Q: The target is a carrier domain-containing protein from a Clostridiales bacterium, possibly just one domain of it. The binder is an antibody Fv.

Target: MRKKMLEIIKKHCALEEAVTEKSKLKDLSLDSLSFVAIIADIETELGIEFEIEELDINVWETAEDVLTATEEKINEKTHEK

Starting binder: VH: EVQLVESGGGLVQPGGSLRLSCAASGFKLRLMHIHWVRQAPGKGLEWVAYIFPGSGSTSYADSVKGRFTISADTSKNTAYLQMNSLRAEDTAVYYCARDVFISRSSRGLRYWGQGTLVTVSS VL: DIQMTQSPSSLSASVGDRVTITCRASQSISSYLAWYQQKPGKAPKLLIYSASSLRSGVPSRFSGSGSGTDFTLTISSLQPEDFATYYCQQSYSTPWTFGQGTKVEIK

Predicted structure:
Amino acid sequence: MRKKMLEIIKKHCALEEAVTEKSKLKDLSLDSLSFVAIIADIETELGIEFEIEELDINVWETAEDVLTATEEKINEKTHEK
Amino acid sequence: EVQLVESGGGLVQPGGSLRLSCAASGFKLRLMHIHWVRQAPGKGLEWVAYIFPGSGSTSYADSVKGRFTISADTSKNTAYLQMNSLRAEDTAVYYCARDVFISRSSRGLRYWGQGTLVTVSS
Amino acid sequence: DIQMTQSPSSLSASVGDRVTITCRASQSISSYLAWYQQKPGKAPKLLIYSASSLRSGVPSRFSGSGSGTDFTLTISSLQPEDFATYYCQQSYSTPWTFGQGTKVEIK
């Protein structure tokens, strides 16, 4: 799923550079609205939720941070009885 | 491997202070919700406080508001519980625990430390 | 604050028995309810979240049901390792609150 999440981030980026796991979100020219849009796309695509405090781009440093948090949410969600 | 290790418990007189530490490894503290939960000897569980270190957001149980302060140092990957004006009823094993937000309904404390004992007694 | 009341406070059961523990919230908490197991000298262990969702690695003999104010934890066939104290916990609003616990003892 990491490739798909990086594509989602890239979709909202004004830059032509590739987005990698090491990319700093602040270096991608993302504003608050673009970041909320990225999170909304991740929520829709992967069927998970982010808390309102997590919608603040300043919580995150790199793309890796978002990917790791998303993976933890998916890992805890996939259980069924 | 996700680990949480509490330390700083001990014997303290009423009115005294202690600071508990919760050292985290295997994950970035900044990105996770950290809680303190306590258990008085022979009693049930009581939620104490929560912090989301990424935003600095906190919440406290009414029984500890104004006396306890939860904080975090993300450079040390460690959360803290500063306990002031301690009372006999604060005697308990104190656990730190990690929660990952999945959805509003899916909250739960998935990883716990071993606990540290705080005894408030003259 | 939302009060959580468990019933019974303790019970005695034999290996193989079906065990039912109930939890009542003082107001509706939708399905924002977790169940924990705790053995003496150990930290609690999350069994169930969202009232009925079984955490990965928890045996399928554990199940949860309910929404609103009334919730149930069921152990379909009690095993020797299931003798413990069980807690419900609401996450609907802060402060998070636990039930007082239910001790399951060997008969």

What is the site like?

A: It spans helices and loops rich in acidic residues. Structures and effects on binding are all computed, not measured. Numbering is sequential along each chain; HC and LC mark the binder's heavy and light chains, and unmarked residues are the target's.

Q: The first round combines HC Ser55→Lys, Arg104→His and Arg107→Leu. The first two original residues only graze the target, while HC Arg107 forms a salt bridge with Glu51. What happens?

A: Predicted binding is much weaker, with no reliable pose. Losing the salt bridge is a plausible cause, though the mutations cannot be separated.

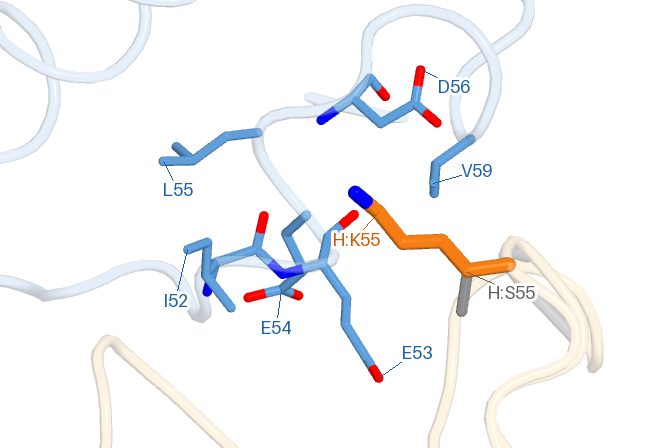
HC Ser55→Lys overlaid on the earlier pose near Glu53 and Val59, with the old side chain gray, the new orange and target residues blue. These views use one predicted model apiece and draw its polar contacts as dashes; a bond that most other predictions lack is treated as absent in the text.

Q: What about HC Ser57→Phe, where the serine hydrogen-bonds to Glu53?

A: Predicted affinity falls, and the pose is uncertain. Phenylalanine cannot make that bond and may be too bulky.

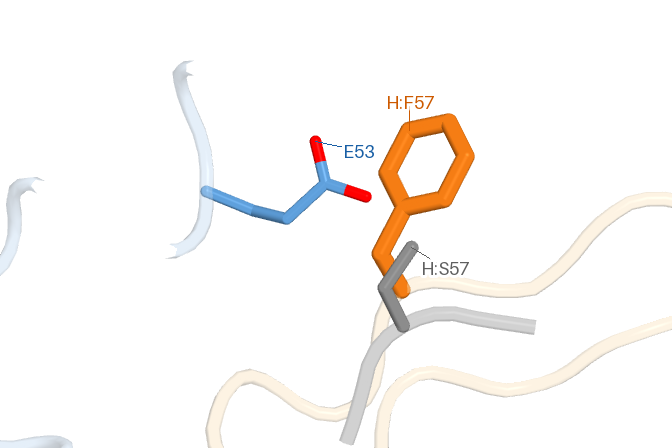
HC Ser57→Phe beside Glu53.

Q: And HC Ser57→Asn, at that same contact?

A: Predicted binding is about the same, so serine stays. Asparagine keeps the hydrogen bond and rests against Glu53, suggesting that small polar residues fit here.

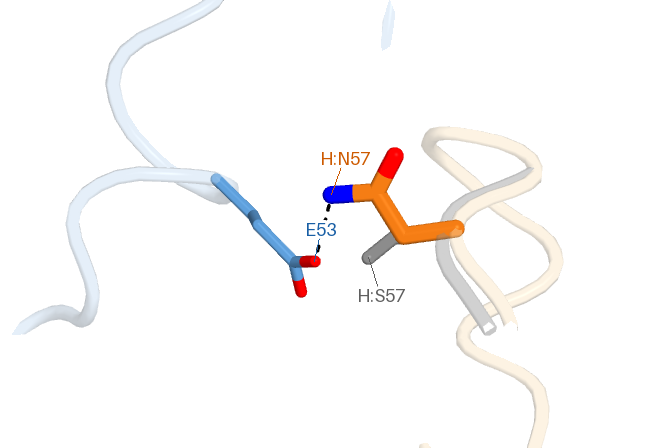
HC Ser57→Asn beside Glu53.

Q: Next come HC Phe101→Trp, HC Ser103→Asn and LC Arg55→Tyr. The phenylalanine lies against Glu49, Phe50 and Glu51, the serine touches Glu49, and the arginine pairs with Glu76.

A: This variant is predicted to bind more weakly. Without a dependable pose, crowding by tryptophan and the lost charge pair are only possible explanations.

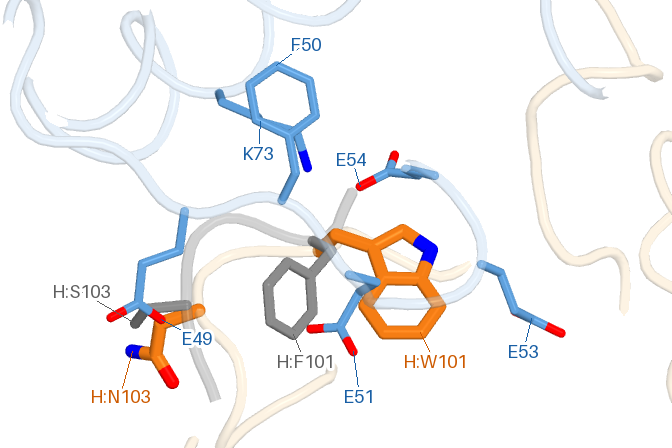
HC Phe101→Trp and Ser103→Asn near Glu49, Phe50 and Glu51.

Q: How about HC Ile102→Leu with LC Ser52→Trp and Leu54→Thr? The isoleucine contacts Glu76 and Lys77 and bonds backbone to backbone with Glu49; the serine skims Lys81, and the leucine packs against it.

A: Predicted binding is weaker. No clear pose emerges, but the altered side-chain shapes may disturb packing near the target's C-terminus.

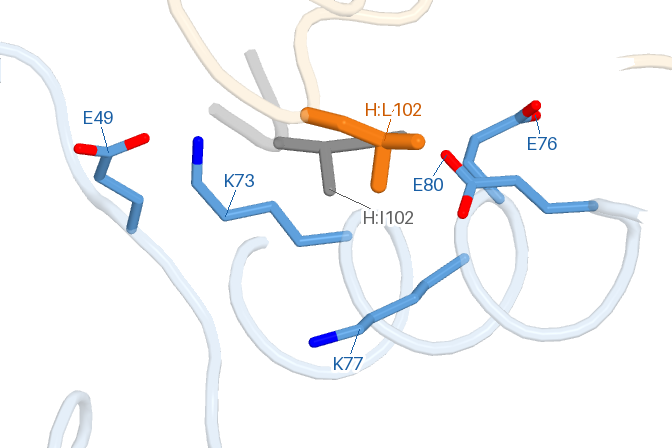
HC Ile102→Leu among Glu49, Glu76 and Lys77.

Q: What does HC Phe101→Val do alone, removing the ring that covers Glu49 through Glu51?

A: Predicted affinity hardly moves, and the mutation is not kept. Valine retains Glu51 packing and the backbone hydrogen bond to Lys73. HC His33 loses its bond to Glu51, but new ones from the HC Arg104 backbone to Glu49 and HC Tyr111 to Glu76 may compensate.

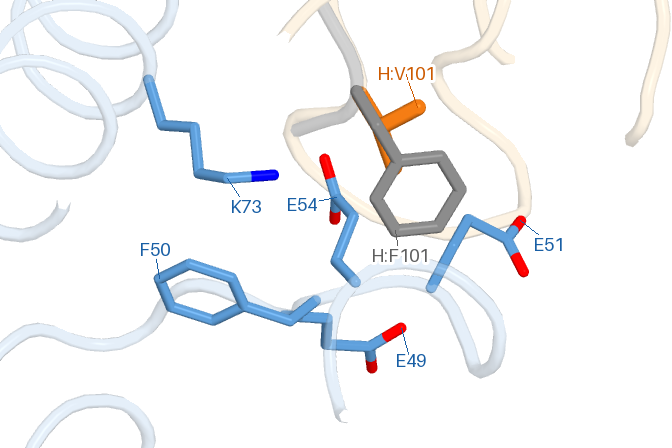
HC Phe101→Val near Glu49, Phe50, Glu51 and Lys73.

Q: Now take HC Arg98→Phe, HC Tyr111→Arg and LC Arg55→Lys. The original arginines pair with Glu72 and Glu76 respectively, and the tyrosine brushes Glu76.

A: Predicted affinity falls, leaving the pose in doubt. Phenylalanine cannot pair with Glu72, and a charge added elsewhere apparently does not make up the difference.

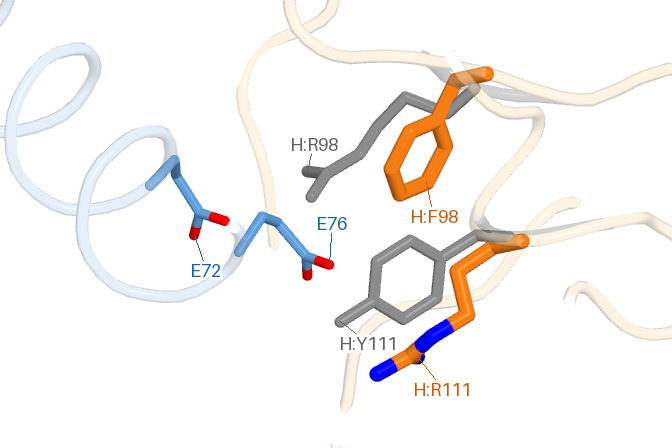
HC Arg98→Phe and Tyr111→Arg overlaid on the earlier pose, with Glu72 and Glu76.

Q: And HC Phe101→His, HC Arg110→Asn and LC Arg55→Ser? That changes the ring against Phe50 and two arginines bridging to Glu76.

A: Weaker binding is predicted, so the starting design remains the running best. The new contacts are unclear, but removing two positive partners of Glu76 probably contributes.

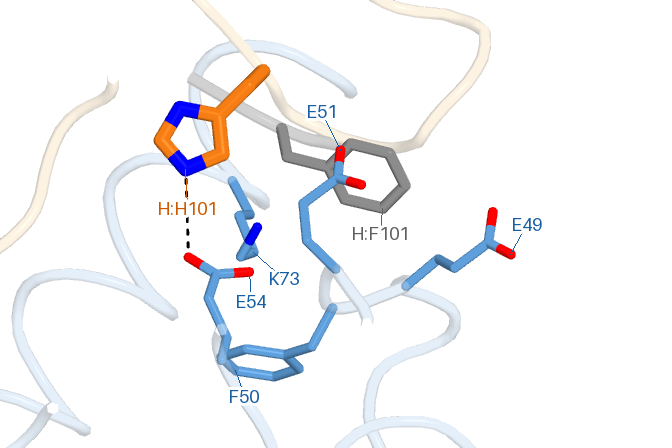
HC Phe101→His near Glu49, Phe50 and Glu51.

Q: HC Met32 scarcely reaches Glu72. What comes of HC Met32→Lys?

A: Predicted binding is much stronger, and this becomes the running best. Lysine forms a salt bridge with Glu72, which likely explains the gain: a similarly long, flexible side chain now ends in a complementary charge. This comes despite HC Ser57 losing its Glu53 bond and HC Asp99 sitting near the like-charged Glu51.

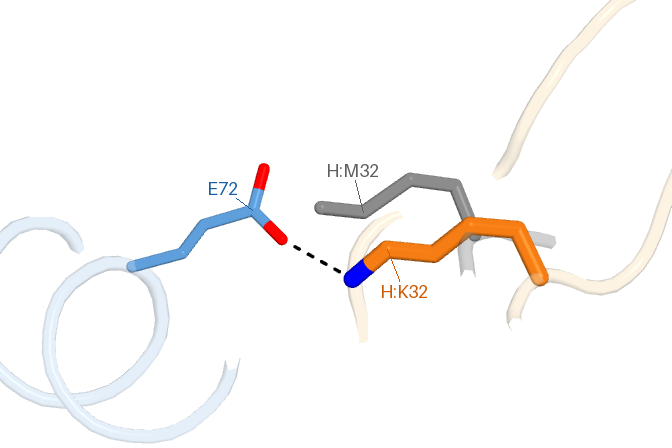
HC Met32→Lys beside Glu72.

Q: On that background come HC Ser55→Thr, Phe101→Tyr and Ser103→Gly. Beforehand, the first grazes Glu53 and Val59, the second covers Glu49 through Glu51, and the third touches Glu49.

A: Predicted affinity rises, and all three carry forward. Threonine packs against Glu53, tyrosine keeps the ring contacts and regains the backbone bond to Lys73, and glycine largely leaves Glu49. Threonine's extra methyl may improve the fit, but no single mutation can be credited.

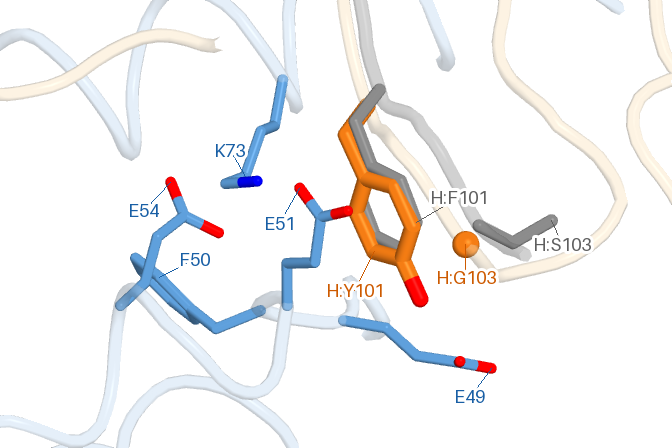
HC Phe101→Tyr and Ser103→Gly near Glu49, Phe50, Glu51 and Lys73.

Q: Next are HC Leu31→Phe, Arg104→Lys and Arg110→Lys, plus LC Ser56→Gly. In order, the old residues lie against Val59, Trp60 and Asp65, skim Glu49, pair with Glu76, and touch His79.

A: The design is predicted to bind more tightly and becomes the running best. Phenylalanine occupies the same patch, HC Lys104 stays peripheral, and HC Lys110 keeps the salt bridge. LC Gly56 and Leu54 gain backbone bonds to His79 and Lys81, and LC Tyr49 switches its hydrogen bond from Glu76 to Glu80. HC Lys28 loses a Glu61 salt bridge and its Asp65 packing. Aromatic packing and glycine's flexibility could both help.

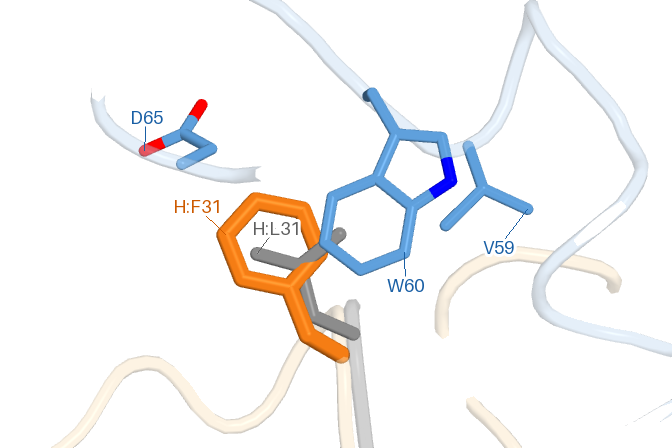
HC Leu31→Phe against Val59, Trp60 and Asp65.

Q: What about LC Leu54→Phe, where leucine has both packing and a backbone bond with Lys81?

A: Predicted binding is essentially unchanged, so leucine stays. Phenylalanine only brushes Glu80 and Lys81, while HC Phe52 gains contact with Glu54. The Lys81 contacts may be dispensable.

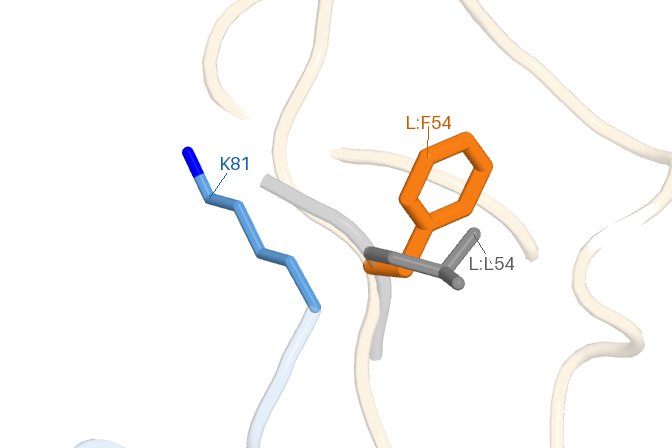
LC Leu54→Phe beside Lys81.

Q: Suppose LC Leu54→Phe comes with LC Tyr49→Arg, HC Phe31→Tyr and HC Tyr101→Phe. LC Tyr49 contacts Glu76 and Glu80, and the HC rings sit at Trp60 and Phe50 respectively.

A: Predicted affinity stays level, and none is kept. HC Tyr31 adds hydrogen bonds to Asp65 and the Glu61 backbone, HC Phe101 preserves its position's contacts, LC Arg49 pairs with Glu76, and LC Phe54 meets Glu80. Losing the backbone bonds to His79 and Lys81 may offset these additions.

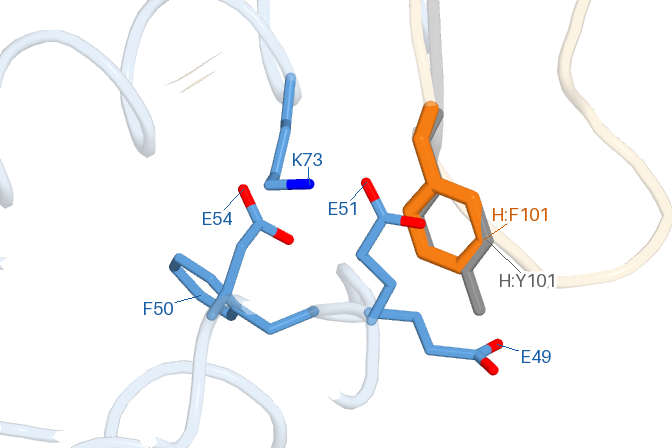
HC Tyr101→Phe near Glu49, Phe50, Glu51 and Lys73.

Q: HC Arg98 forms a salt bridge with Glu72. How does HC Arg98→His fare?

A: It is predicted to bind more weakly. Histidine, shorter and mostly neutral, makes no lasting target contact. Glu72 seems to favor having both HC Arg98 and Lys32 as partners.

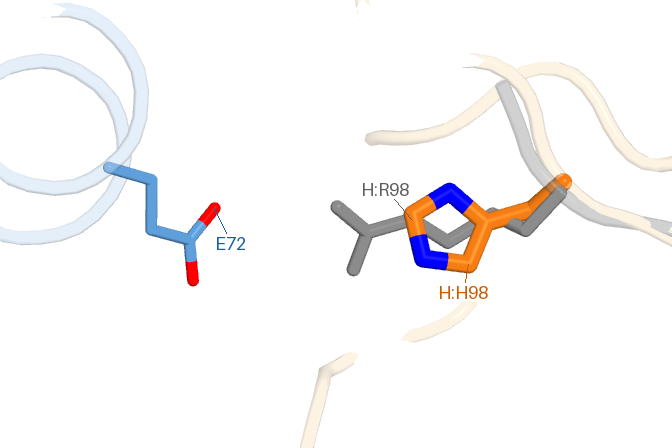
HC Arg98→His beside Glu72.

Q: And HC Arg98→Thr, Tyr101→Leu and Ile102→Val? These replace that Glu72 partner, the ring over Glu49 through Glu51, and a residue touching Glu49, Lys73, Glu76 and Lys77.

A: Predicted affinity falls sharply. Threonine loses Glu72, leucine gives up Glu49 and Phe50, and valine loses Lys73 packing and the Glu49 backbone bond. The HC His33 bond to Glu51 also goes. Shrinking three side chains together probably loosens the CDR-H3 loop's fit.

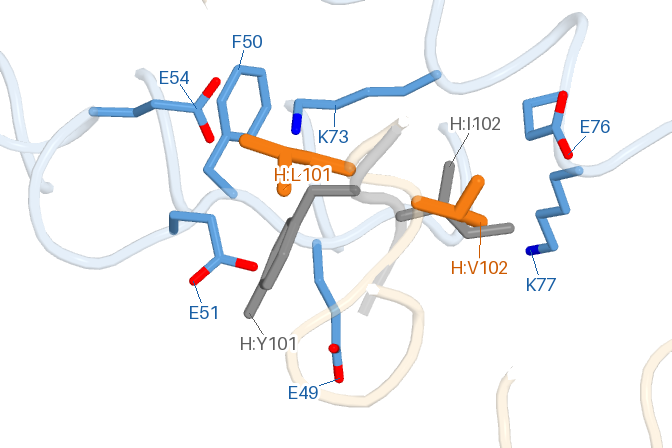
HC Ile102→Val and Tyr101→Leu among Glu49, Glu51, Lys73, Glu76 and Lys77.

Q: What of HC Phe31→Asn with LC Tyr49→Asn and Leu54→Lys? The originals contact the Trp60 patch, Glu76 and Glu80, and Lys81, respectively.

A: Little changes in predicted binding, and the running best stands. HC Asn31 keeps only Trp60, LC Asn49 grazes Glu80, and LC Lys54 retains the backbone bond. HC Lys28 recovers its Glu61 bridge and Asp65 packing, perhaps balancing the losses.

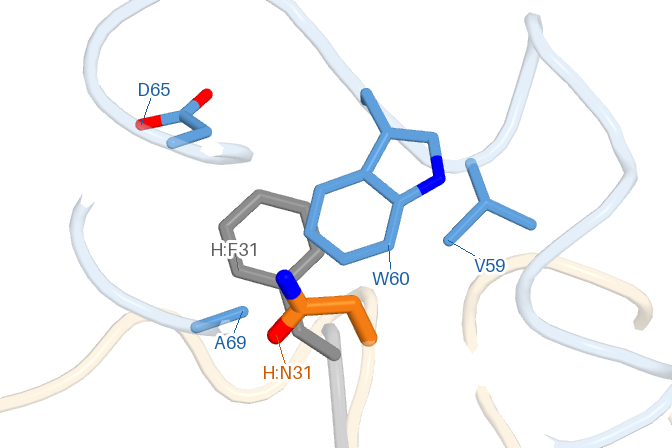
HC Phe31→Asn near Val59, Trp60 and Asp65.

Q: Consider HC Lys32→Arg, HC Val100→Tyr and LC Leu54→Arg. The lysine pairs with Glu72, the valine rests on Glu76, and the leucine holds Lys81.

A: Much weaker binding is predicted. The Glu72 bridge and Glu76 packing survive, but LC Arg54 leaves Lys81, LC Ser53 loses Glu80, and LC Gly56 loses its His79 bond. Round 13 tolerates similar losses, so the contacts do not fully explain the drop.

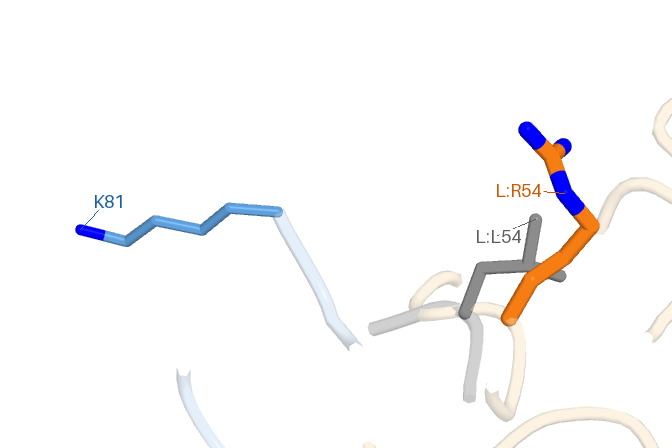
LC Leu54→Arg beside Lys81.

Q: Which design is best overall?

A: The one from round 11, which also carries the mutations of rounds 9 and 10. It is predicted to bind far more tightly than the start, with a confidently modelled interface.

Final binder: VH: EVQLVESGGGLVQPGGSLRLSCAASGFKLRFKHIHWVRQAPGKGLEWVAYIFPGTGSTSYADSVKGRFTISADTSKNTAYLQMNSLRAEDTAVYYCARDVYIGKSSRGLKYWGQGTLVTVSS VL: DIQMTQSPSSLSASVGDRVTITCRASQSISSYLAWYQQKPGKAPKLLIYSASSLRGGVPSRFSGSGSGTDFTLTISSLQPEDFATYYCQQSYSTPWTFGQGTKVEIK

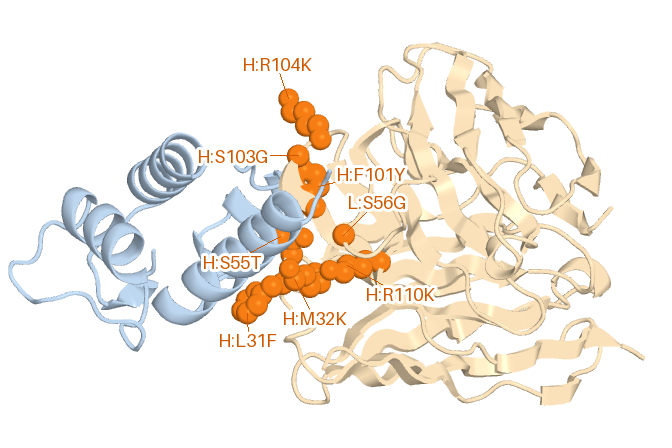
The final complex, with the target pale blue, the binder pale orange and side chains that differ from the start as orange spheres.

Q: What does this target want from a binder?

A: The predictions favor positive side chains that reach its carboxylates. The clearest case is HC Lys32 and Arg98 at Glu72, each supported by a single mutation. HC Arg107 at Glu51, HC Lys110 at Glu76 and HC Lys28 at Asp65 extend the pattern.

The favored packing comes from HC Phe31 at Trp60, and HC Tyr101 and Ile102 around Glu49 and Lys73, though neither ring appears essential. Small polar residues suit HC 55 and 57 near Glu53, and LC Gly56 offers its backbone to His79.

The predictions discourage stripping charge from the partners of Glu51, Glu72 or Glu76, putting a bulky ring at HC 57, and shrinking several CDR-H3 residues together. Extra hydrogen bonds do not guarantee higher predicted affinity when other contacts give way.